# Designing a minibinder against a bacterial thioredoxin domain-containing protein

The surface this binder covers lies on a bacterial thioredoxin domain-containing protein and is made mostly of loops. It includes a tryptophan, a stretch of valine and leucine side chains, and an acidic loop. The binder, a helical chain of 68 residues, lays its first and third helices against it.

Target sequence: MLIQKNLKCLFILLGLLLTAGCAKKAPLAPGDLAPDFRLNTIDNKRFYLNEHAGKVVMLNFWAPWCSVCKTEMVHLEKIYTKYKNNGFVLAGINTEEQDVDGAKVIAQEYRLTYPVLTDSKTRTVKLYGVEVLPHTVLIDRKQKVRFIHSGFKESDIRIITEEIELLLKEEK

Starting binder: GQGDEEMRAARIMFRLFQKLRERRRGPAGVAAALELYEQHKDLLTPGQRAYFDRFVEKHRRRLEAAAQ

Modelled complex:
Amino acid sequence: MLIQKNLKCLFILLGLLLTAGCAKKAPLAPGDLAPDFRLNTIDNKRFYLNEHAGKVVMLNFWAPWCSVCKTEMVHLEKIYTKYKNNGFVLAGINTEEQDVDGAKVIAQEYRLTYPVLTDSKTRTVKLYGVEVLPHTVLIDRKQKVRFIHSGFKESDIRIITEEIELLLKEEK
Amino acid sequence: GQGDEEMRAARIMFRLFQKLRERRRGPAGVAAALELYEQHKDLLTPGQRAYFDRFVEKHRRRLEAAAQ
């Protein structure tokens, strides 16, 4: 009987209880549309991810307590300076909403010139499935996630630079 | 190596602040963070421990004020 075999699917589609259970999100993966967000910079300017369609975007998640993140920042500033006039956007996302002042001090100490944002209520951390810092996401000109790097070691800089150049060569 | 130790410490710190950021839990989030901290604090630097301690105390004061 086809109707009884499909009752589980019908109850899922029509059932009150299963709507909440079926809303579970899969982890963010390469090829997915990058989850949109709006955050403020530490200088109280707005950053909307969707406004950067047509550009290659790097999101770098970090925190003031993260020494490995600060080591990475030296390289990220060089990457930003090299590519910023060639359709490349970088946003450093401070994951600690309660320590905006710490993020400001560090951005000044490292002379960062790319926008530094602060996450709100862990919204962007959750959207991007961040589980360790630093965490880097490369987004192509079509707003698709292409590369994800969790953690950091010095050898990653060559790989990330090649990935940025690959994405910049792709059609707008 | 040193790189592996730094990444392990960073993973522990992220999980600690993840527990503190679970706002729907309130005091339970602080308790979960403290439990994880006691299990792993020897793997953290003194600066990381001081950083965590500052924000645990800030969270406790906020929760106590809200209960008044």

All structures here are computed, and every outcome is a judgment of a modelled interface, not a measurement. Each mutant is made from the working design, the best so far, and compared with it. Residues mentioned with numbers below 60 are the binder's, and those with higher numbers are the target's.

## The N-terminal loop and the helix behind the interface

What follows from changing Q to F at position 2, in the binder's opening loop?

Prediction: The substitution is predicted to be beneficial. Q2 has no lasting contact with the target, whereas F2 rests against the target's T71. The ring plausibly covers nonpolar surface that the polar amide leaves open. This mutant becomes the working design.

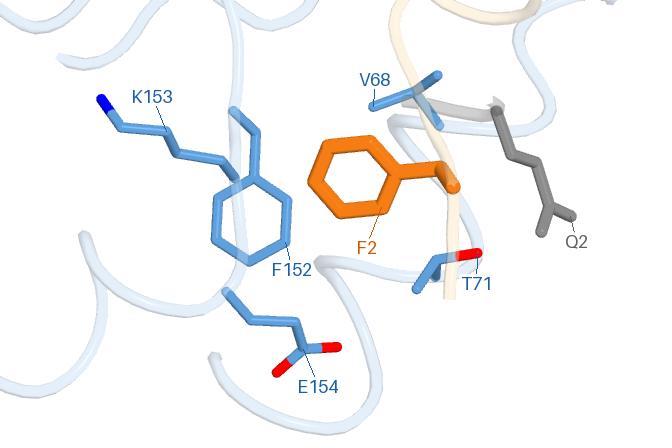
Q to F at position 2 near the target's V68, T71 and F152, with the old side chain overlaid in gray, the new one in orange and target residues in blue. Only one of the repeated predictions is pictured each time, with dashes for its possible hydrogen bonds; the text counts only contacts that most of the models share.

What about A to L at position 33, in helix 2?

Prediction: Binding is predicted to weaken. Neither residue holds a contact with the target, so the interface offers no explanation. The larger leucine may crowd the binder's own helices. A33 stays.

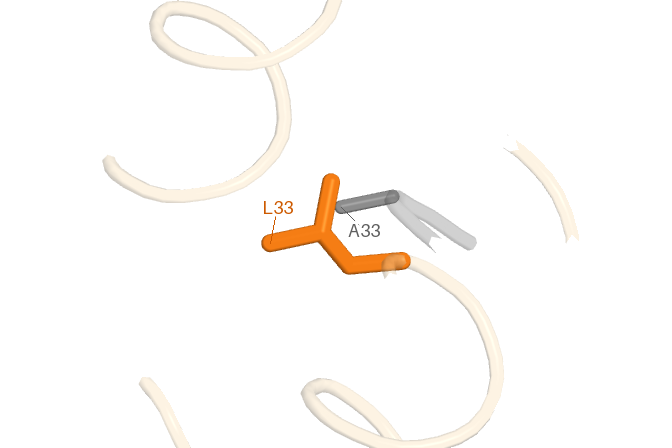
A to L at position 33, with no target residue near enough to show.

How does the binder fare with F to M at position 2 and E to S at position 6, in helix 1?

Prediction: It is much less likely to bind, by the model. M2 gives up the contact with T71, and the short S6 only grazes V68, against which E6 lies. The binder's Y51 also stops packing against D99. Either substitution could be responsible, and neither is kept.

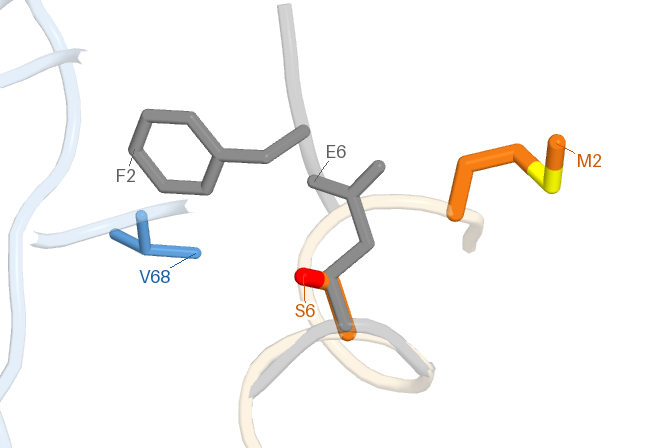
F to M at position 2 and E to S at position 6, overlaid beside the target's V68.

## Around the target's W65

What is the effect of F to W at position 17, in helix 1, with Y to G at position 51, in helix 3?

Prediction: The pair is predicted to be strongly deleterious. In the working design, F17 lies against W65 and E96, while Y51 touches P64, W65 and D99 and hydrogen-bonds to D99. The mutant cannot be placed reliably on the target. Glycine removes a whole ring and favors helices poorly, and tryptophan may be too bulky, but their effects cannot be separated.

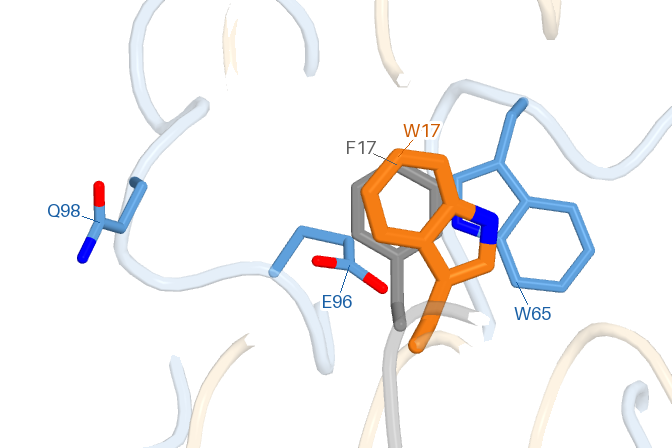
F to W at position 17, with the target's W65, E96 and Q98.

Next, what comes of F to T at position 14, in helix 1, with Q to R at position 48, in helix 3?

Prediction: A large loss of binding is predicted. F14 sits among W65, V130, E131, V132 and L133, while Q48 merely brushes W65 and S67. No trustworthy pose emerges for the mutant. A small, polar threonine would probably leave that largely hydrophobic site underfilled, though R48 may contribute.

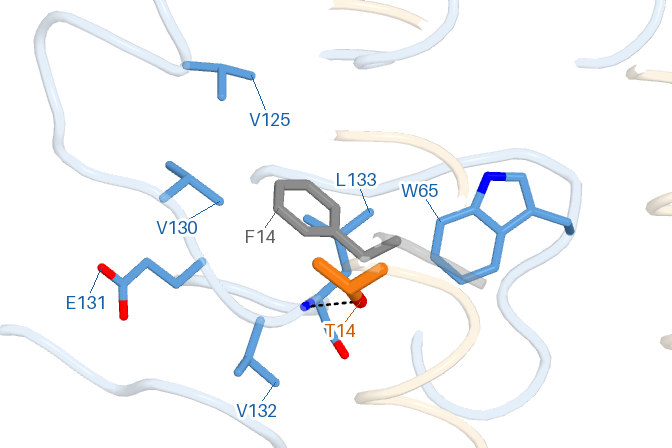
F to T at position 14, with the target's W65, V125 and V130 through L133.

Suppose the substitutions are F to N at position 17 and Q to L at position 48. What then?

Prediction: This mutant is far less likely to bind, by the model, and its placement is uncertain. Asparagine is probably a poor substitute for the nonpolar surface F17 offers W65, but the leucine at the edge of the interface could also matter.

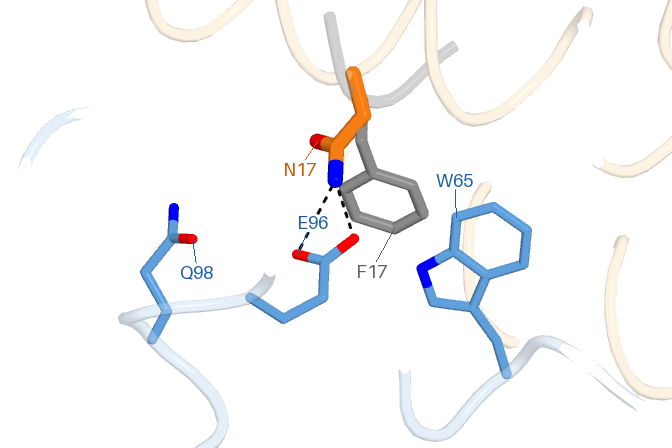
F to N at position 17, with the target's W65, E96 and Q98.

What happens with A to L at position 10, in helix 1, and Y to D at position 51?

Prediction: Together they are predicted to weaken binding greatly. A10 only skims W65 and L133, and L10 instead meets V68, which the binder's M7 leaves. D51 still touches W65 but loses P64 and the hydrogen bond to D99. New contacts, including a salt bridge from K58 to D99, do not compensate. A carboxylate near the acidic loop is a plausible liability, although it is not tested alone.

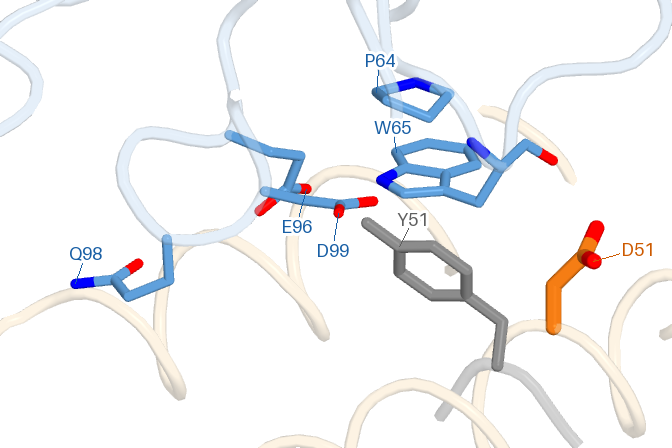
Y to D at position 51, with the target's P64, W65, E96 and D99.

How does M to Q at position 13, in helix 1, compare?

Prediction: It is predicted to be neutral. Q13 lets go of W65, and the binder shifts. G1 gains a backbone hydrogen bond to D156 and F2 meets S150 and G151, while M7 leaves V68 and G151 and R21 leaves T122. The gains and losses seem to balance, and the working design is unchanged.

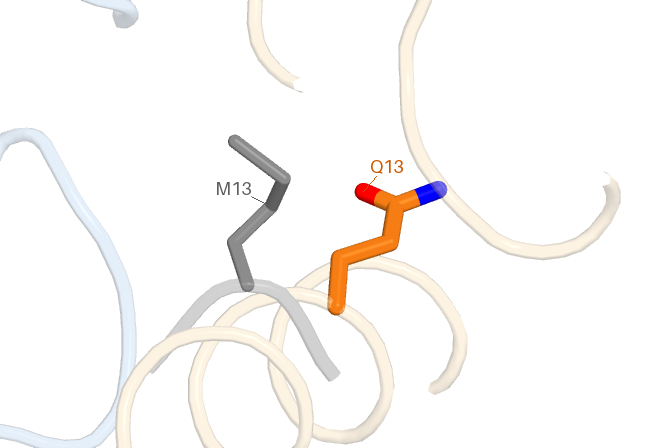
M to Q at position 13, old and new binders overlaid, with no target residue close enough to draw.

What results from combining E to D at position 6, M to F at position 13, R to V at position 15 and Y to F at position 51?

Prediction: The combination is predicted to be highly deleterious, with no dependable pose. In the working design, E6 touches V68, M13 touches W65 and R15 has no regular partner. F51 lacks the hydroxyl with which tyrosine can bond to D99, and aspartate and valine suit helices less well than the residues they replace. No single cause can be picked out.

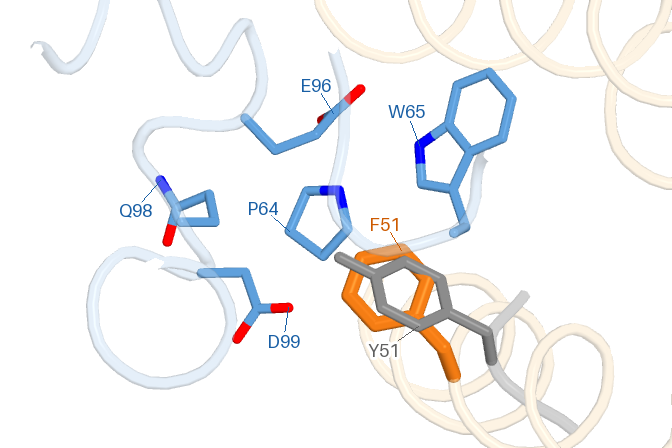
Y to F at position 51, with the target's P64, W65 and D99.

And F to T at position 14 together with F to Y at position 17?

Prediction: Predicted binding falls sharply, and the model settles on no convincing complex. Both original rings lie against W65. A second large loss with T14 makes that substitution suspect, but it is accompanied by another each time.

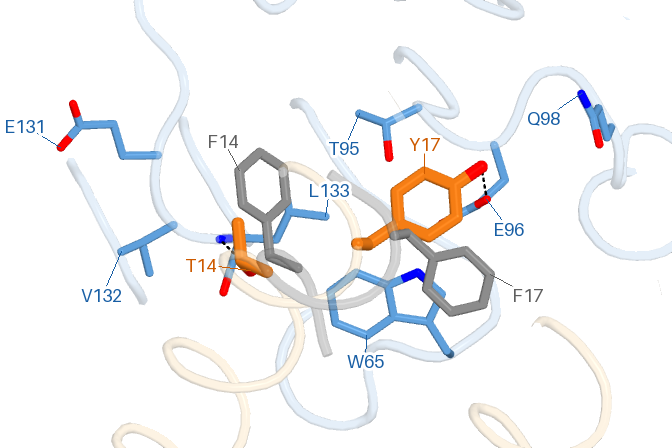
F to T at position 14 and F to Y at position 17, with the target's W65, E96, V132 and L133.

What do F to K at position 2 and F to M at position 17 do?

Prediction: They leave predicted binding about the same. M17 keeps the contacts with W65 and E96, which suggests that a flexible nonpolar chain can replace this ring. K2 loses T71 and F14 loses V132, so neither contact appears essential in this mutant. The working design retains both phenylalanines.

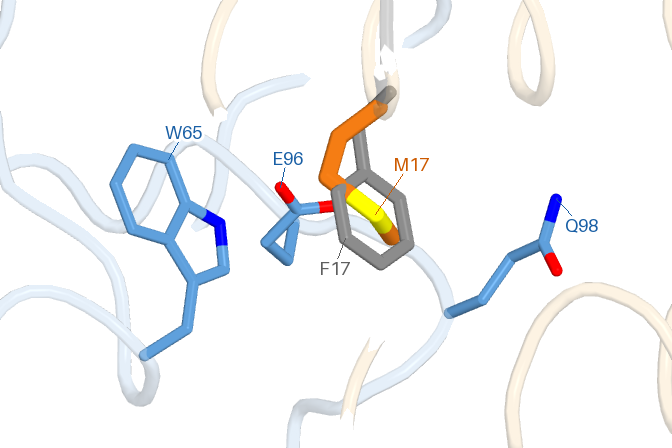
F to M at position 17, with the target's W65, E96 and Q98.

## The acidic loop and the rim of the interface

What is expected of R to S at position 21, late in helix 1?

Prediction: This lone substitution is predicted to weaken binding severely. R21 forms a salt bridge with the target's E96 and leans on T122. S21 loses the bridge and hardly reaches T122, and a new hydrogen bond from E6 to S67 does not make up for it. Arginine's length and charge both appear to suit this site, so it stays.

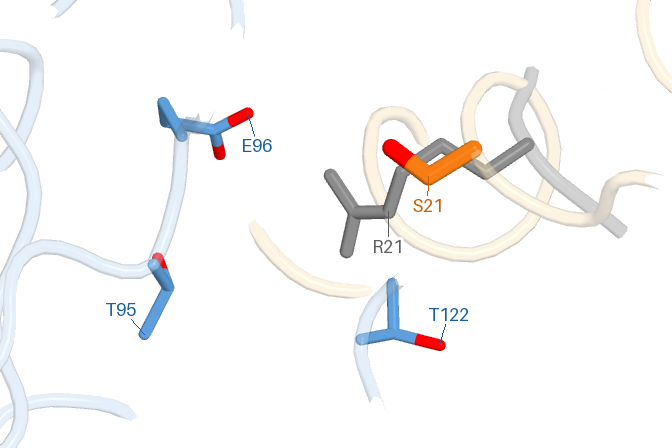
R to S at position 21, with the target's T95, E96 and T122.

What if M to Q at position 13 is paired with D to L at position 53, in helix 3?

Prediction: The mutant is far more likely to bind, by the model. Q13 only brushes W65, and position 53 has no steady target contact before or after. The binder shifts so that G1 hydrogen-bonds to D156 and F2 lies against V132 and G151, while M7 leaves V68 and G151 and F17 leaves E96.

Since Q13 alone is neutral, the gain points to L53, by itself or in concert with Q13. Leucine may stabilize helix 3, but the contacts do not establish this. Both substitutions enter the working design.

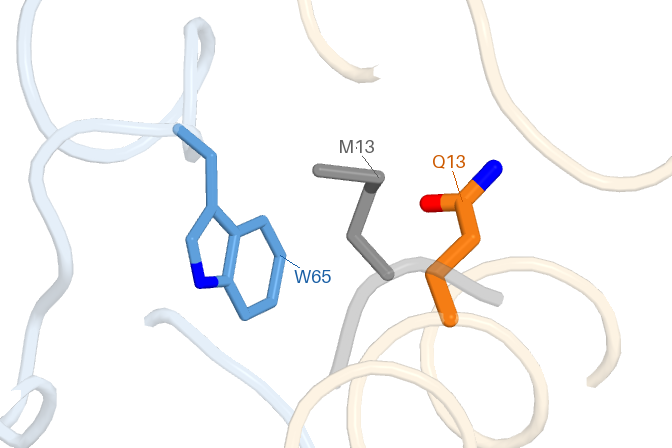
M to Q at position 13, beside the target's W65.

How about G to S at position 3, in the opening loop, with E to R at position 6?

Prediction: The pair is predicted to be neutral. S3 loses the faint contact G3 has with K153, and R6 grazes V68 where E6 now has no steady partner. Little is exchanged even with the charge reversed, and neither is adopted.

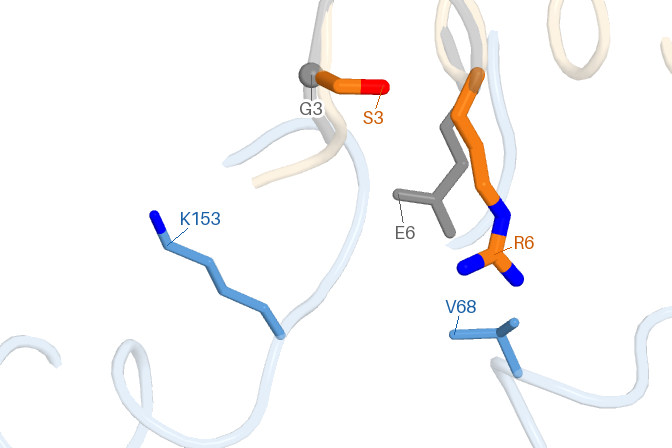
G to S at position 3 and E to R at position 6, with the target's V68 and K153.

## The aromatic contacts and their supporting helices

What follows from F to N at position 2, F to M at position 14, F to Y at position 17 and Y to S at position 51?

Prediction: These are predicted to be very deleterious. N2 abandons the patch of V68, V132, P134, G151 and F152 that F2 now covers. M14 keeps V130, E131 and L133 but loses W65 and V125. Y17 holds W65 and adds E96, while S51 loses all of the tyrosine's contacts. The binder moves, breaking the bonds from G1 to D156 and from R24 to E96 and Q98, although K58 gains a salt bridge to D99. The combined loss of aromatic packing is a likely cause.

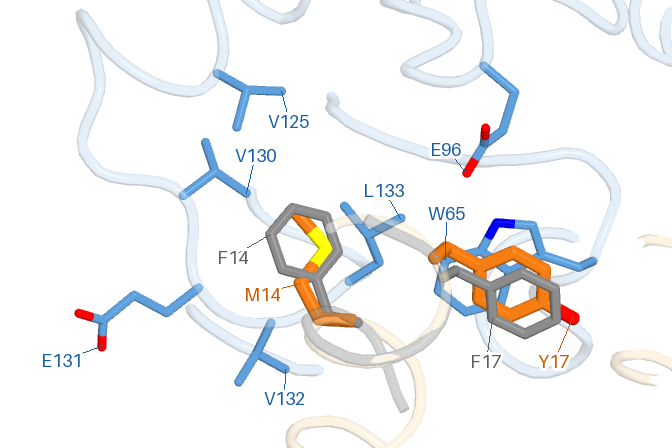
F to M at position 14 and F to Y at position 17, with the target's W65, E96, V125 and L133.

What does L to D at position 43, in helix 2, bring about?

Prediction: Binding is predicted to be much weaker. Neither residue has a steady target contact, yet R24 loses its bonds to E96 and Q98 and Q48 slips off W65, while Q13 settles against W65. A charge in place of leucine may disturb the packing that positions the binder's helices. L43 is retained.

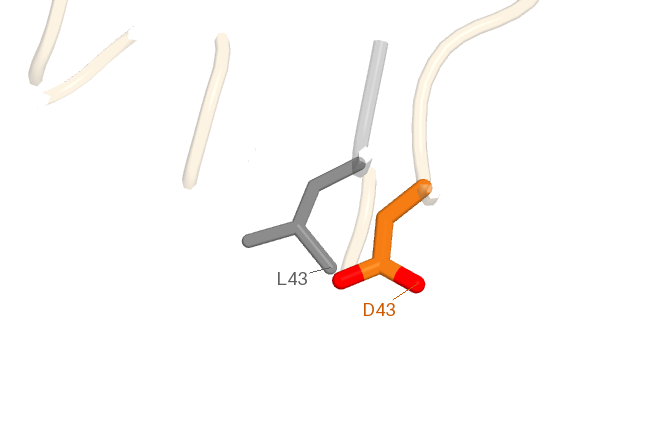
L to D at position 43, with no target residue within range of the view.

Consider K to Q at position 19 in helix 1, G to D at position 26 in the following loop, L to K at position 34 in helix 2, and F to R at position 55 in helix 3. What is their joint effect?

Prediction: They are predicted to strengthen binding. Of these positions, only 55 engages the target. F55 just skims Q98, whereas R55 hydrogen-bonds to its backbone and lies against D99. R24 moves its salt bridge from E96 to E97 and trades its hydrogen bond to Q98 for packing. E6 pairs with K153, and Q48 loses its packing on W65. Arginine is a natural fit for an acidic loop, but the credit belongs to the set, which is carried into the working design.

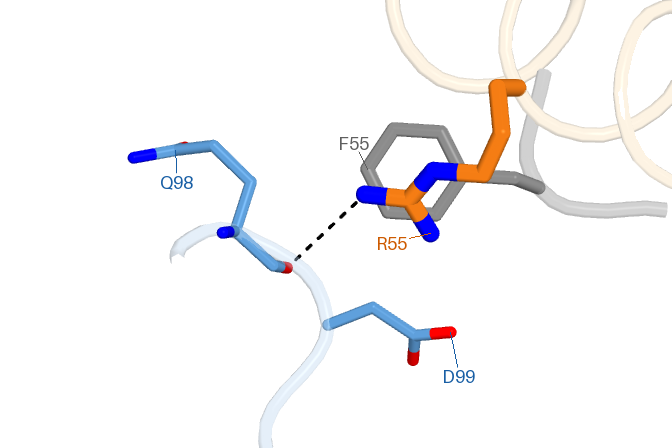
F to R at position 55, with the target's Q98 and D99.

What comes of F to I at position 2, F to R at position 14, Q to N at position 48 and Y to L at position 51?

Prediction: By the model, this mutant is much less likely to bind, and it has no credible pose. R14 would bring charge into the mostly nonpolar site by W65 and L133, and L51 cannot supply tyrosine's hydrogen bond to D99. N48 may be too short for the bond Q48 makes to the W65 backbone, and I2 may cover less of the patch around V132. Any of these could contribute, and none is kept.

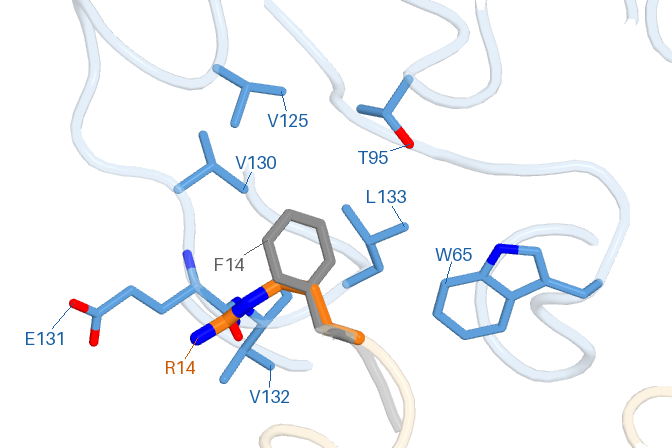
F to R at position 14, laid onto the working design's pose, with the target's W65, V125, V130 and L133.

## The whole interface

The best design overall is the mutant that introduces R55. It differs from the start at F2, Q13, Q19, D26, K34, L53 and R55, has a confidently modelled interface, and is predicted to bind far better.

Final binder: GFGDEEMRAARIQFRLFQQLRERRRDPAGVAAAKELYEQHKDLLTPGQRAYFLRRVEKHRRRLEAAAQ

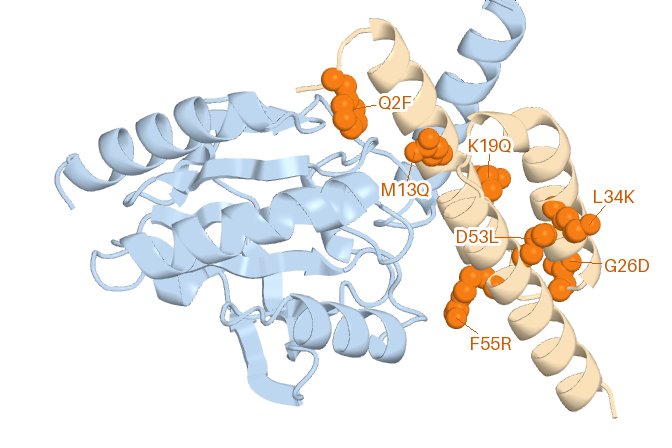
The final complex, with the target in pale blue, the binder in pale orange and side chains that differ from the start as orange spheres.

The predictions favor a binder that surrounds the target's W65 with large, mostly nonpolar side chains. F14 spans W65 and the V130 to L133 loop, position 17 takes phenylalanine or apparently methionine, and Y51 combines ring packing with a hydrogen bond to D99. Every mutant that changes 14 or 51 is predicted to be far worse, though all carry other substitutions too. At the N-terminus, phenylalanine at position 2 is favored over glutamine and ends up against V68, V132, G151 and F152.

Along the acidic loop, the predictions favor long, positively charged side chains. The evidence is clearest for R21 opposite E96, with R24 and R55 also engaging the loop in the final model. Positions 3, 6 and 13 tolerate some change, and away from the target, leucine is favored at 53 alongside Q13. The changes to avoid, by the model, are serine at 21, small or charged residues at 14 and 51, leucine at 33 and aspartate at 43. The last two show that a residue need not touch the target to affect predicted binding.